The target was an electron transfer flavoprotein alpha/beta-subunit N-terminal domain-containing protein from a Pseudomonadota bacterium.

Target sequence: MPKIILKINSAADTVYDSDDVCCYLAAASLPEDVLEKCQKTGKMVLLCGEGAAEKCKALGLDGMVVEPDVQKPLKVQVKKEQSVIGAHKAFGIVIPARRHEAMLAGETEPDFVAFKYAPEDSAAALEVIRWYNELFLIQSAVDLTSGLQDTTGADVDFVIINSRDYEDFGC

Starting minibinder sequence: GFTEEEIRELFRSKRGGEFREAIAFVLSEIEENGEELTPESVARYFSQMPPKLLLKISGLMSPREFYEILAR

Co-folded model of the target and the binder:
Amino acid sequence: MPKIILKINSAADTVYDSDDVCCYLAAASLPEDVLEKCQKTGKMVLLCGEGAAEKCKALGLDGMVVEPDVQKPLKVQVKKEQSVIGAHKAFGIVIPARRHEAMLAGETEPDFVAFKYAPEDSAAALEVIRWYNELFLIQSAVDLTSGLQDTTGADVDFVIINSRDYEDFGC
Amino acid sequence: GFTEEEIRELFRSKRGGEFREAIAFVLSEIEENGEELTPESVARYFSQMPPKLLLKISGLMSPREFYEILAR
């Protein structure tokens, strides 16, 4: 079973501290007391959203995840964020489940690549993820923050789910 | 839990190097601080691994599973 990266979107979200949750992904816009609640668990805290790289450094958090705008050059966006956050922090990239984007993301040498896809594209996306896992040592994830779906056969290291979906997620 | 065969395969795999590094880090911290090998001490030093290593190991196992392997 893949480990859970738990997405925290608001102060009202539950910070589940169970063994299947290895990491929190928190919006950088959240108040520091919410981020501190995540830190107190002892698990990794990664930031996302506007200003995440700067805030990660300022607060001494573990890293960040970037979701590049698909209408703009992927590497430019990623390398900008990498230059701010520094080489010692954890760095993830959320991309569409397409081979071209996976190749470009991999060339930036992130710590993991997370795949996002619509349910109607699931079969094609799973084939891309399997292809990725055969060719790359970089860890993989499926991003389910747009809605839970069956990821059977993806064989990824992580799943990213919203905290509000934790109790419905197939555990 | 991990079977003996799964543990051997982990050590032989391409991730075996990161796994050995994590073991060395946690055991060294426990020894340097004069602590016993317990679920609590392992969890504490597991959480203190450098972020990139921690992410790699966290995708494979929980701190509890890590302890169970070390305690064998």
């Amino acid at each position: 079973m893949p480990k859970i990266i738990l997405k925290i979107n608001s102060a009202a979200d539950t910070v589940y501290d169970s063994d299947d949750v290895c990491c929190y992904l928190a919006a950088a816009s959240l108040p520091e007391d919410v981020l501190e609640k995540c830190q107190k668990t002892g698990k990794m805290v990664l930031l996302c959203g506007e200003g995440a790289a700067e805030k990660c450094k300022a607060l001494g958090l573990d890293g960040m995840v970037v979701e590049p705008d698909v209408q703009k050059p992927l590497k430019v966006q990623v390398k900008k964020e990498q230059s701010v956050i520094g080489a010692h922090k954890a760095f993830g990239i959320v991309i569409p489940a397409r081979r071209h984007e996976a190749m470009l993301a991999g060339e930036t040498e992130p710590d993991f690549v997370a795949f996002k896809y619509a349910p109607e594209d699931s079969a094609a996306a799973l084939e891309v993820i399997r292809w990725y896992n055969e060719l790359f040592l970089i860890q993989s994830a499926v991003d389910l923050t747009s809605g839970l779906q069956d990821t059977t056969g993806a064989d990824v290291d992580f799943v990213i789910i919203n905290s509000r979906d934790y109790e419905d997620f197939g555990c | 839990g991990f079977t003996e065969e799964e543990i051997r395969e982990l050590f032989r795999s391409k991730r075996g190097g990161e796994f050995r590094e994590a073991i060395a880090f946690v055991l060294s911290e426990i020894e340097e601080n004069g602590e016993e090998l317990t679920p609590e001490s392992v969890a504490r030093y597991f959480s203190q691994m450098p972020p990139k290593l921690l992410l790699k190991i966290s995708g494979l196992m929980s701190p509890r599973e890590f302890y169970e392997i070390l305690a064998r």

All structures and binding effects described here are computed estimates that only experiments could confirm.

## Candidate 1: P51Y+L60F

P51Y+L60F was predicted to bind far worse than the starting design, which remained the parent sequence. Binder Pro51 had rested against target Asp62, while binder Leu60 had only grazed target Lys3. The candidate could not be placed reliably on the target, so neither aromatic ring could be singled out as the cause.

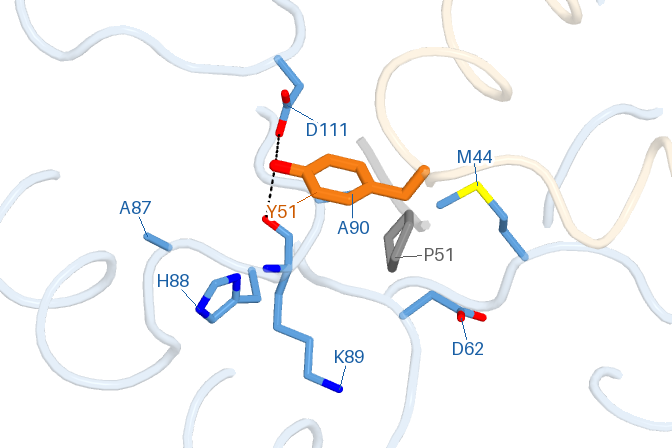
P51Y with target Met44, Asp62, His88 and Lys89, showing the old side chain in gray, the new in orange and target residues in blue. In every panel, a dashed line is a polar contact in that particular model; the text follows the consensus of the predictions, so the two can differ.

## Candidate 2: S58Q+L60V

S58Q+L60V was expected to reduce affinity and was dropped. Binder Gln58 lay against target Cys22 as the serine had, while binder Val60 gave up a marginal contact with target Lys3. The backbone of binder Lys56 also lost its hydrogen bond to target Gln139, a possible source of the penalty.

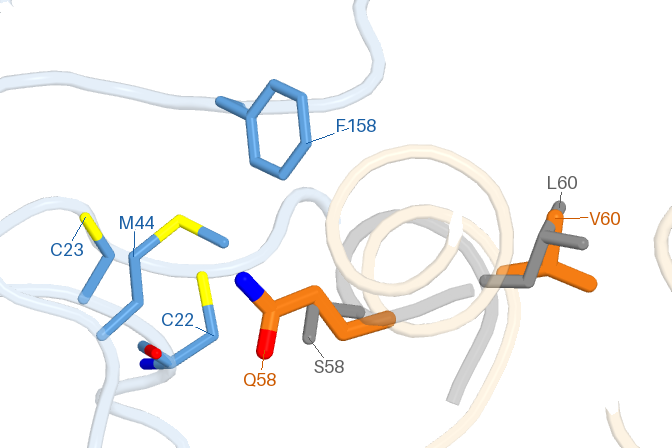
S58Q+L60V with target Cys22, Cys23, Met44 and Phe158.

## Candidate 3: R15D

R15D gave a better predicted binder and became the parent sequence. Binder Arg15 had touched target Gln139 and formed a salt bridge with target Asp157, whereas the aspartate made no lasting contact. Binder Pro51 gained contact with target Lys89, and binder Leu55 lost its backbone hydrogen bond to target Gln139. These changes did not readily explain the improvement.

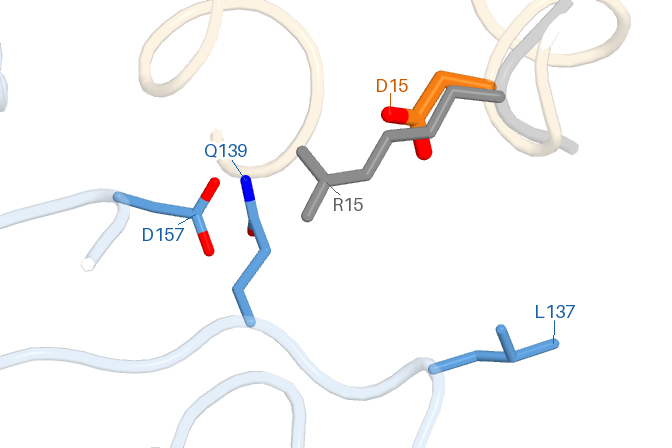
R15D with target Leu137, Gln139 and Asp157.

## Candidate 4: L54R+K56A

L54R+K56A left predicted affinity about unchanged and was not kept. Binder Arg54 preserved the leucine's contact with target Met44, adding a hydrogen bond to the target's Gly42 backbone and a salt bridge with its Asp62. Binder Ala56 kept the backbone hydrogen bond to target Gln139 but lost the lysine's packing there. Gains and losses may have cancelled.

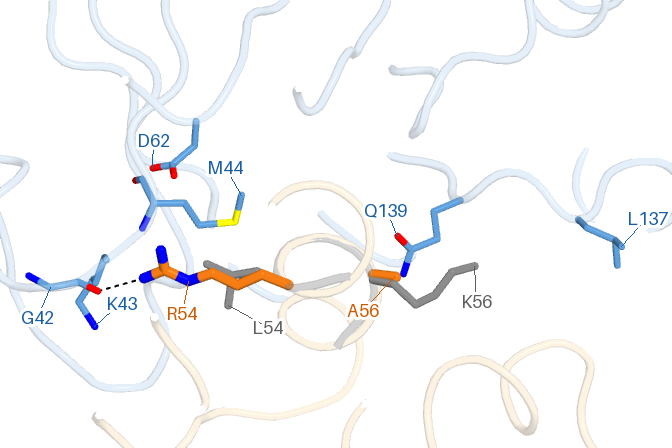
L54R+K56A with target Gly42, Met44, Asp62 and Gln139.

## Candidate 5: G1M+D15Y

With G1M+D15Y, the modelled interface neither improved nor deteriorated appreciably, and the parent sequence stood. Binder position 1 had no persistent contact as either residue, and binder Tyr15 only brushed target Leu137, Gln139 and Asp157. Since tyrosine served about as well as aspartate, the earlier gain probably came from removing arginine more than from adding an acid.

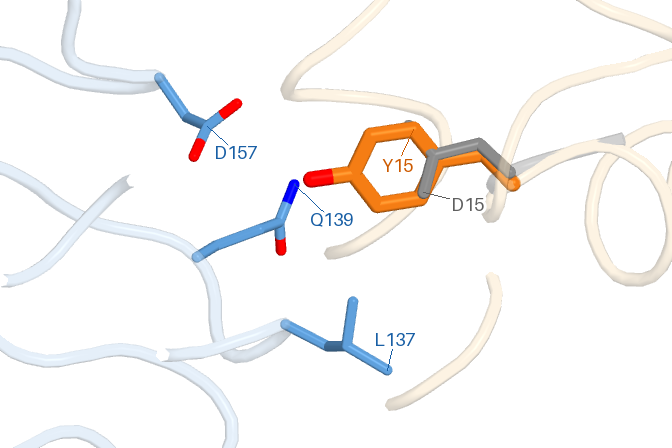
D15Y with target Leu137, Gln139 and Asp157.

## Candidate 6: K52E+E65Q

K52E+E65Q was predicted to bind far more weakly and was discarded. Binder Lys52 had nestled against target His88, Lys89 and Asp111, hydrogen bonding to the Lys89 backbone and pairing with the Asp111 carboxylate. Binder Glu65 had formed a salt bridge with target Lys3. No dependable binding mode emerged, plausibly because both charge pairs were disrupted at once.

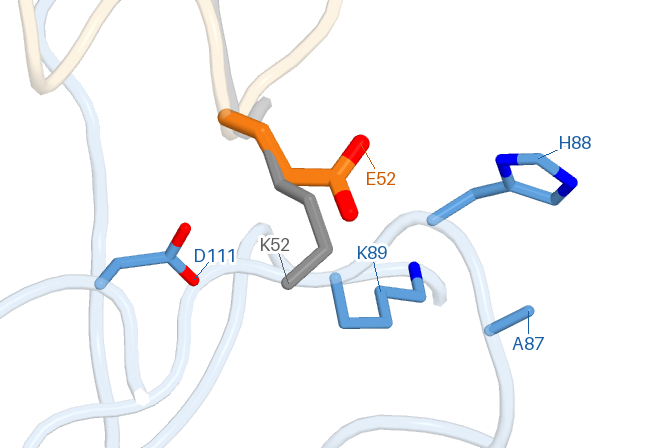
K52E with target Ala87, His88, Lys89 and Asp111.

## Candidate 7: R8E+L54R

R8E+L54R was expected to enhance affinity, and both replacements were carried forward. Binder Arg54 again lay against target Met44 while reaching the target's Gly42 backbone and Asp62, as its long aliphatic stem and charged tip allow. Binder position 8 made no regular target contact before or after. Although the new bonds were the arginine's, L54R had brought no net gain alongside K56A, so R8E may also have mattered.

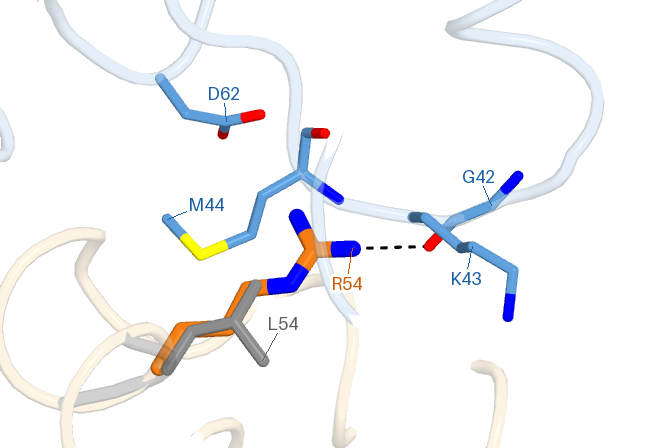
L54R with target Gly42, Lys43, Met44 and Asp62.

## Candidate 8: L55N+E65R

L55N+E65R made a much poorer predicted binder and was rejected. Binder Leu55 had occupied a hydrophobic patch formed by target Met44, Ala90, Phe112 and Phe158, an unpromising setting for a polar amide. Arginine at binder position 65 reversed the charge that had paired with target Lys3. Either could have done the damage, and the modelled complex was too uncertain to show new contacts.

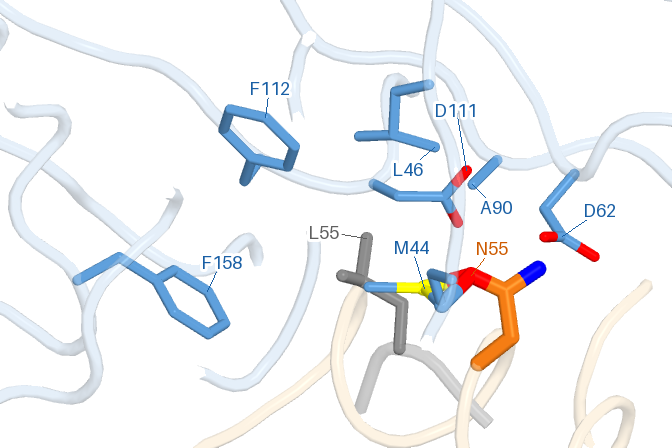
L55N with target Met44, Ala90, Phe112 and Phe158.

## Candidate 9: P51H+K56H

P51H+K56H was predicted to bind more tightly and became the parent sequence. Binder His51 retained the proline's contacts with target Asp62 and Lys89, adding a hydrogen bond to that aspartate and packing against target His88. Binder His56 engaged target Gln139 as the lysine had, through packing and a backbone hydrogen bond. The contacts pointed toward position 51, where an imidazole can both pack and donate a hydrogen bond, but neither replacement was tested alone.

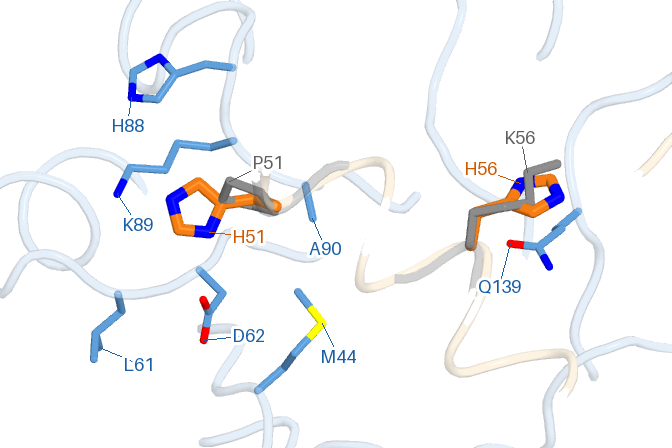
P51H+K56H with target Asp62, His88, Lys89 and Gln139.

## Candidate 10: H51L+S62R

With H51L+S62R the modelled interface deteriorated, so neither replacement was kept. Binder Leu51 still touched target Asp62 and Lys89 but lost the hydrogen bond and the contact with target His88. Binder Arg62 met target Lys3 and Asp19 more fully than the serine had, bonding to the Asp19 backbone, yet binder Arg54 and Glu65 both lost their salt bridges. The losses apparently outweighed the new loop contacts.

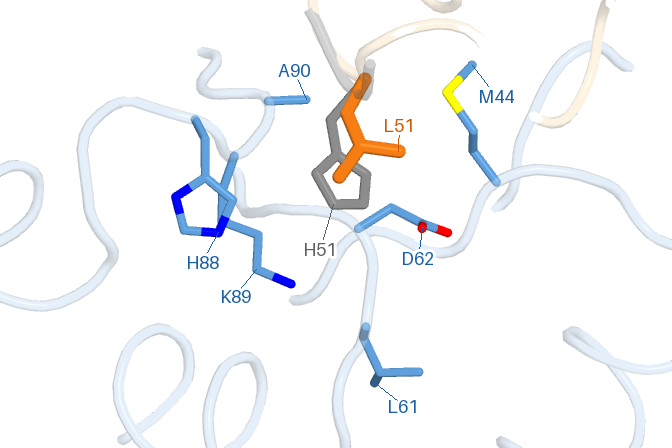
H51L with target Asp62, His88 and Lys89.

## Candidate 11: R54A+L60W

R54A+L60W was expected to reduce affinity sharply and was set aside. Binder Ala54 still touched target Met44 but could not bond to target Gly42 or Asp62. Binder Trp60 merely skimmed target Lys3, losing the leucine's faint contacts with target Gln139 and Asp157. New contacts from binder Ser47, Ser58 and Ser62 did not compensate. The shortened side chain, the bulky indole or both could have been responsible.

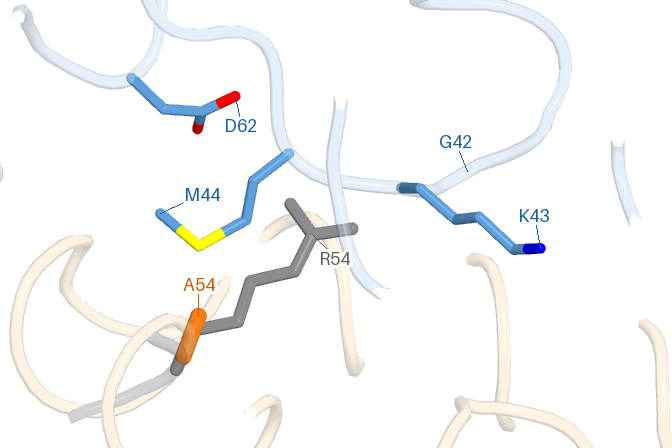
R54A with target Gly42, Lys43, Met44 and Asp62.

## Candidate 12: H51P+H56F

H51P+H56F was predicted to bind worse, and the parent sequence kept both histidines. Binder Pro51 touched only target Lys89, giving up target His88 and Asp62. Binder Phe56 preserved both the packing and the backbone hydrogen bond with target Gln139. This again suggested that histidine was useful at position 51, though a cost from phenylalanine could not be excluded.

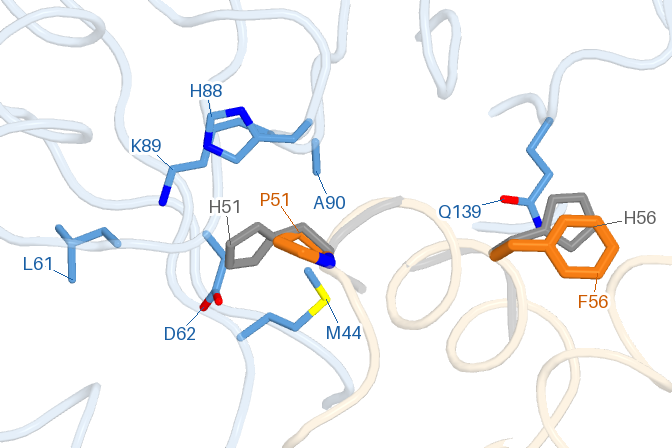
H51P+H56F with target Asp62, His88, Lys89 and Gln139.

## Candidate 13: S62P

S62P was a comparable predicted binder and was not adopted. The proline settled against target Asp19, which binder Ser62 had scarcely reached, but the salt bridge between binder Glu65 and target Lys3 disappeared. As in the candidate containing S62R, closer contact from this loop coincided with losing that charge pair, perhaps offsetting any benefit.

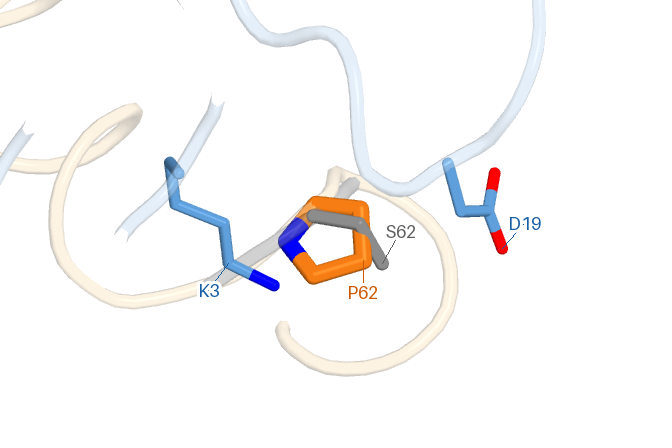
S62P with target Lys3 and Asp19.

## Candidate 14: R54Q

R54Q was expected to leave affinity much the same, and arginine stayed. Binder Gln54 kept the contact with target Met44 but lost the hydrogen bond to target Gly42 and the salt bridge with target Asp62. Those bonds therefore seemed to add little, as can happen when polar groups must shed water to pair. A side chain long enough to cover the methionine may have mattered more.

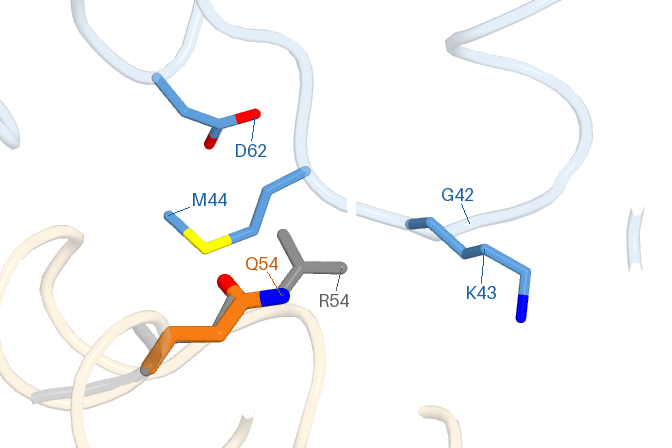
R54Q with target Gly42, Lys43, Met44 and Asp62.

## Candidate 15: K52E

K52E alone was predicted to bind far more weakly and was rejected. Of the lysine's network with target His88, Lys89 and Asp111, binder Glu52 retained only a glancing contact with the aspartate. Binder His51 switched its hydrogen bonding from target Asp62 to target Asp111 and the His88 backbone, without rescuing the design. The likely cause was the loss of that network, compounded by repulsion between two carboxylates.

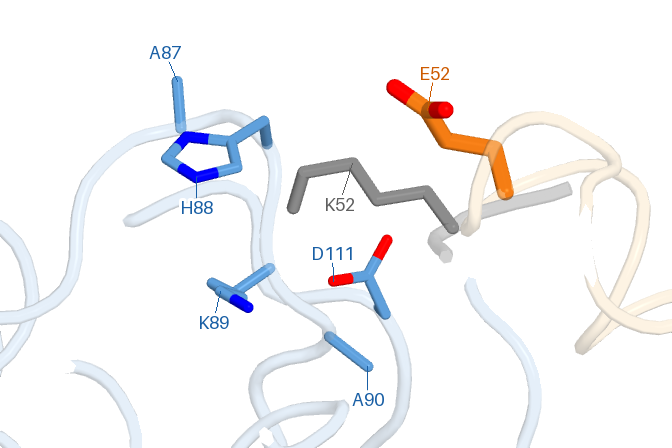
K52E with target His88, Lys89, Ala90 and Asp111.

## Candidate 16: K52L+M61I

K52L+M61I yielded a far poorer predicted binder, leaving the parent sequence in place. No trustworthy arrangement on the target was found. Binder Met61 had made only slight contact with target Lys3, so losing binder Lys52 was the likelier cause. Leucine offers hydrophobic bulk but cannot pair with target Asp111 or donate a side-chain hydrogen bond to the target's Lys89 backbone.

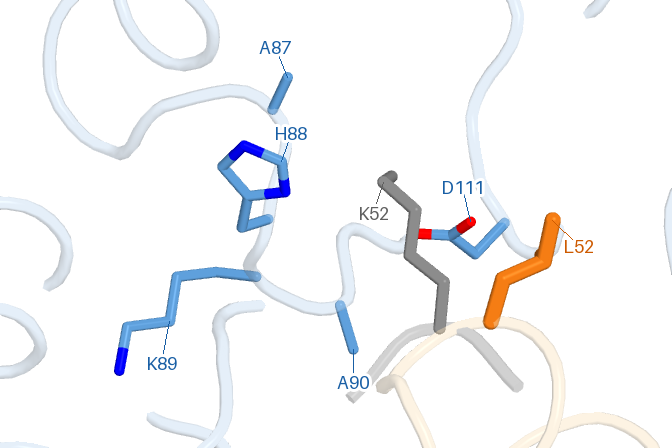
K52L with target His88, Lys89, Ala90 and Asp111.

## The resulting design

The best design overall was candidate 9, carrying R8E+R15D+P51H+L54R+K56H. It was predicted to bind far better than the starting design, with a confidently modelled interface.

Final sequence: GFTEEEIEELFRSKDGGEFREAIAFVLSEIEENGEELTPESVARYFSQMPHKLRLHISGLMSPREFYEILAR

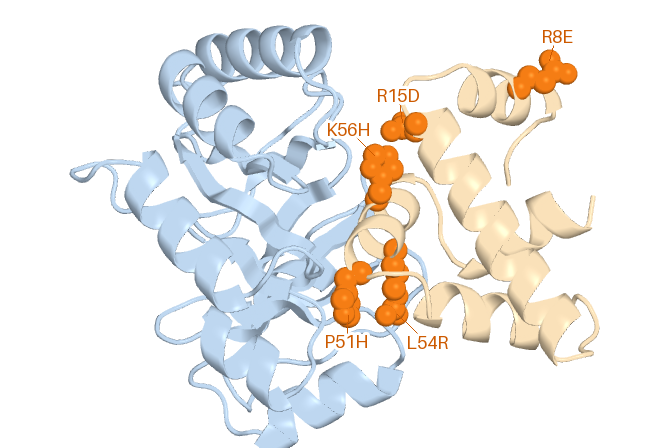
The final complex, with the target in pale blue, the binder in pale orange and side chains that differ from the start as orange spheres.

## What this target wants from a binder

The predictions favored an interface carried by the binder's fourth helix. The clearest preference was for lysine at position 52, facing target Asp111 and the Lys89 backbone. Paired replacements also supported a hydrophobic leucine at 55 against target Met44, Ala90, Phe112 and Phe158, and a histidine at 51 reaching target Asp62 and His88. Arginine or glutamine suited position 54 over target Met44, while position 56 could bond to target Gln139 through its backbone with varied side chains.

At the edges, binder Lys14 touched target Leu137 and binder Glu65 paired with target Lys3, though neither was tested alone. The predictions argued against arginine at binder position 15 and an acid at 52. Less certainly, because other replacements came with them, they also disfavored leucine at 52, a polar residue at 55, alanine at 54 and large aromatics at 60.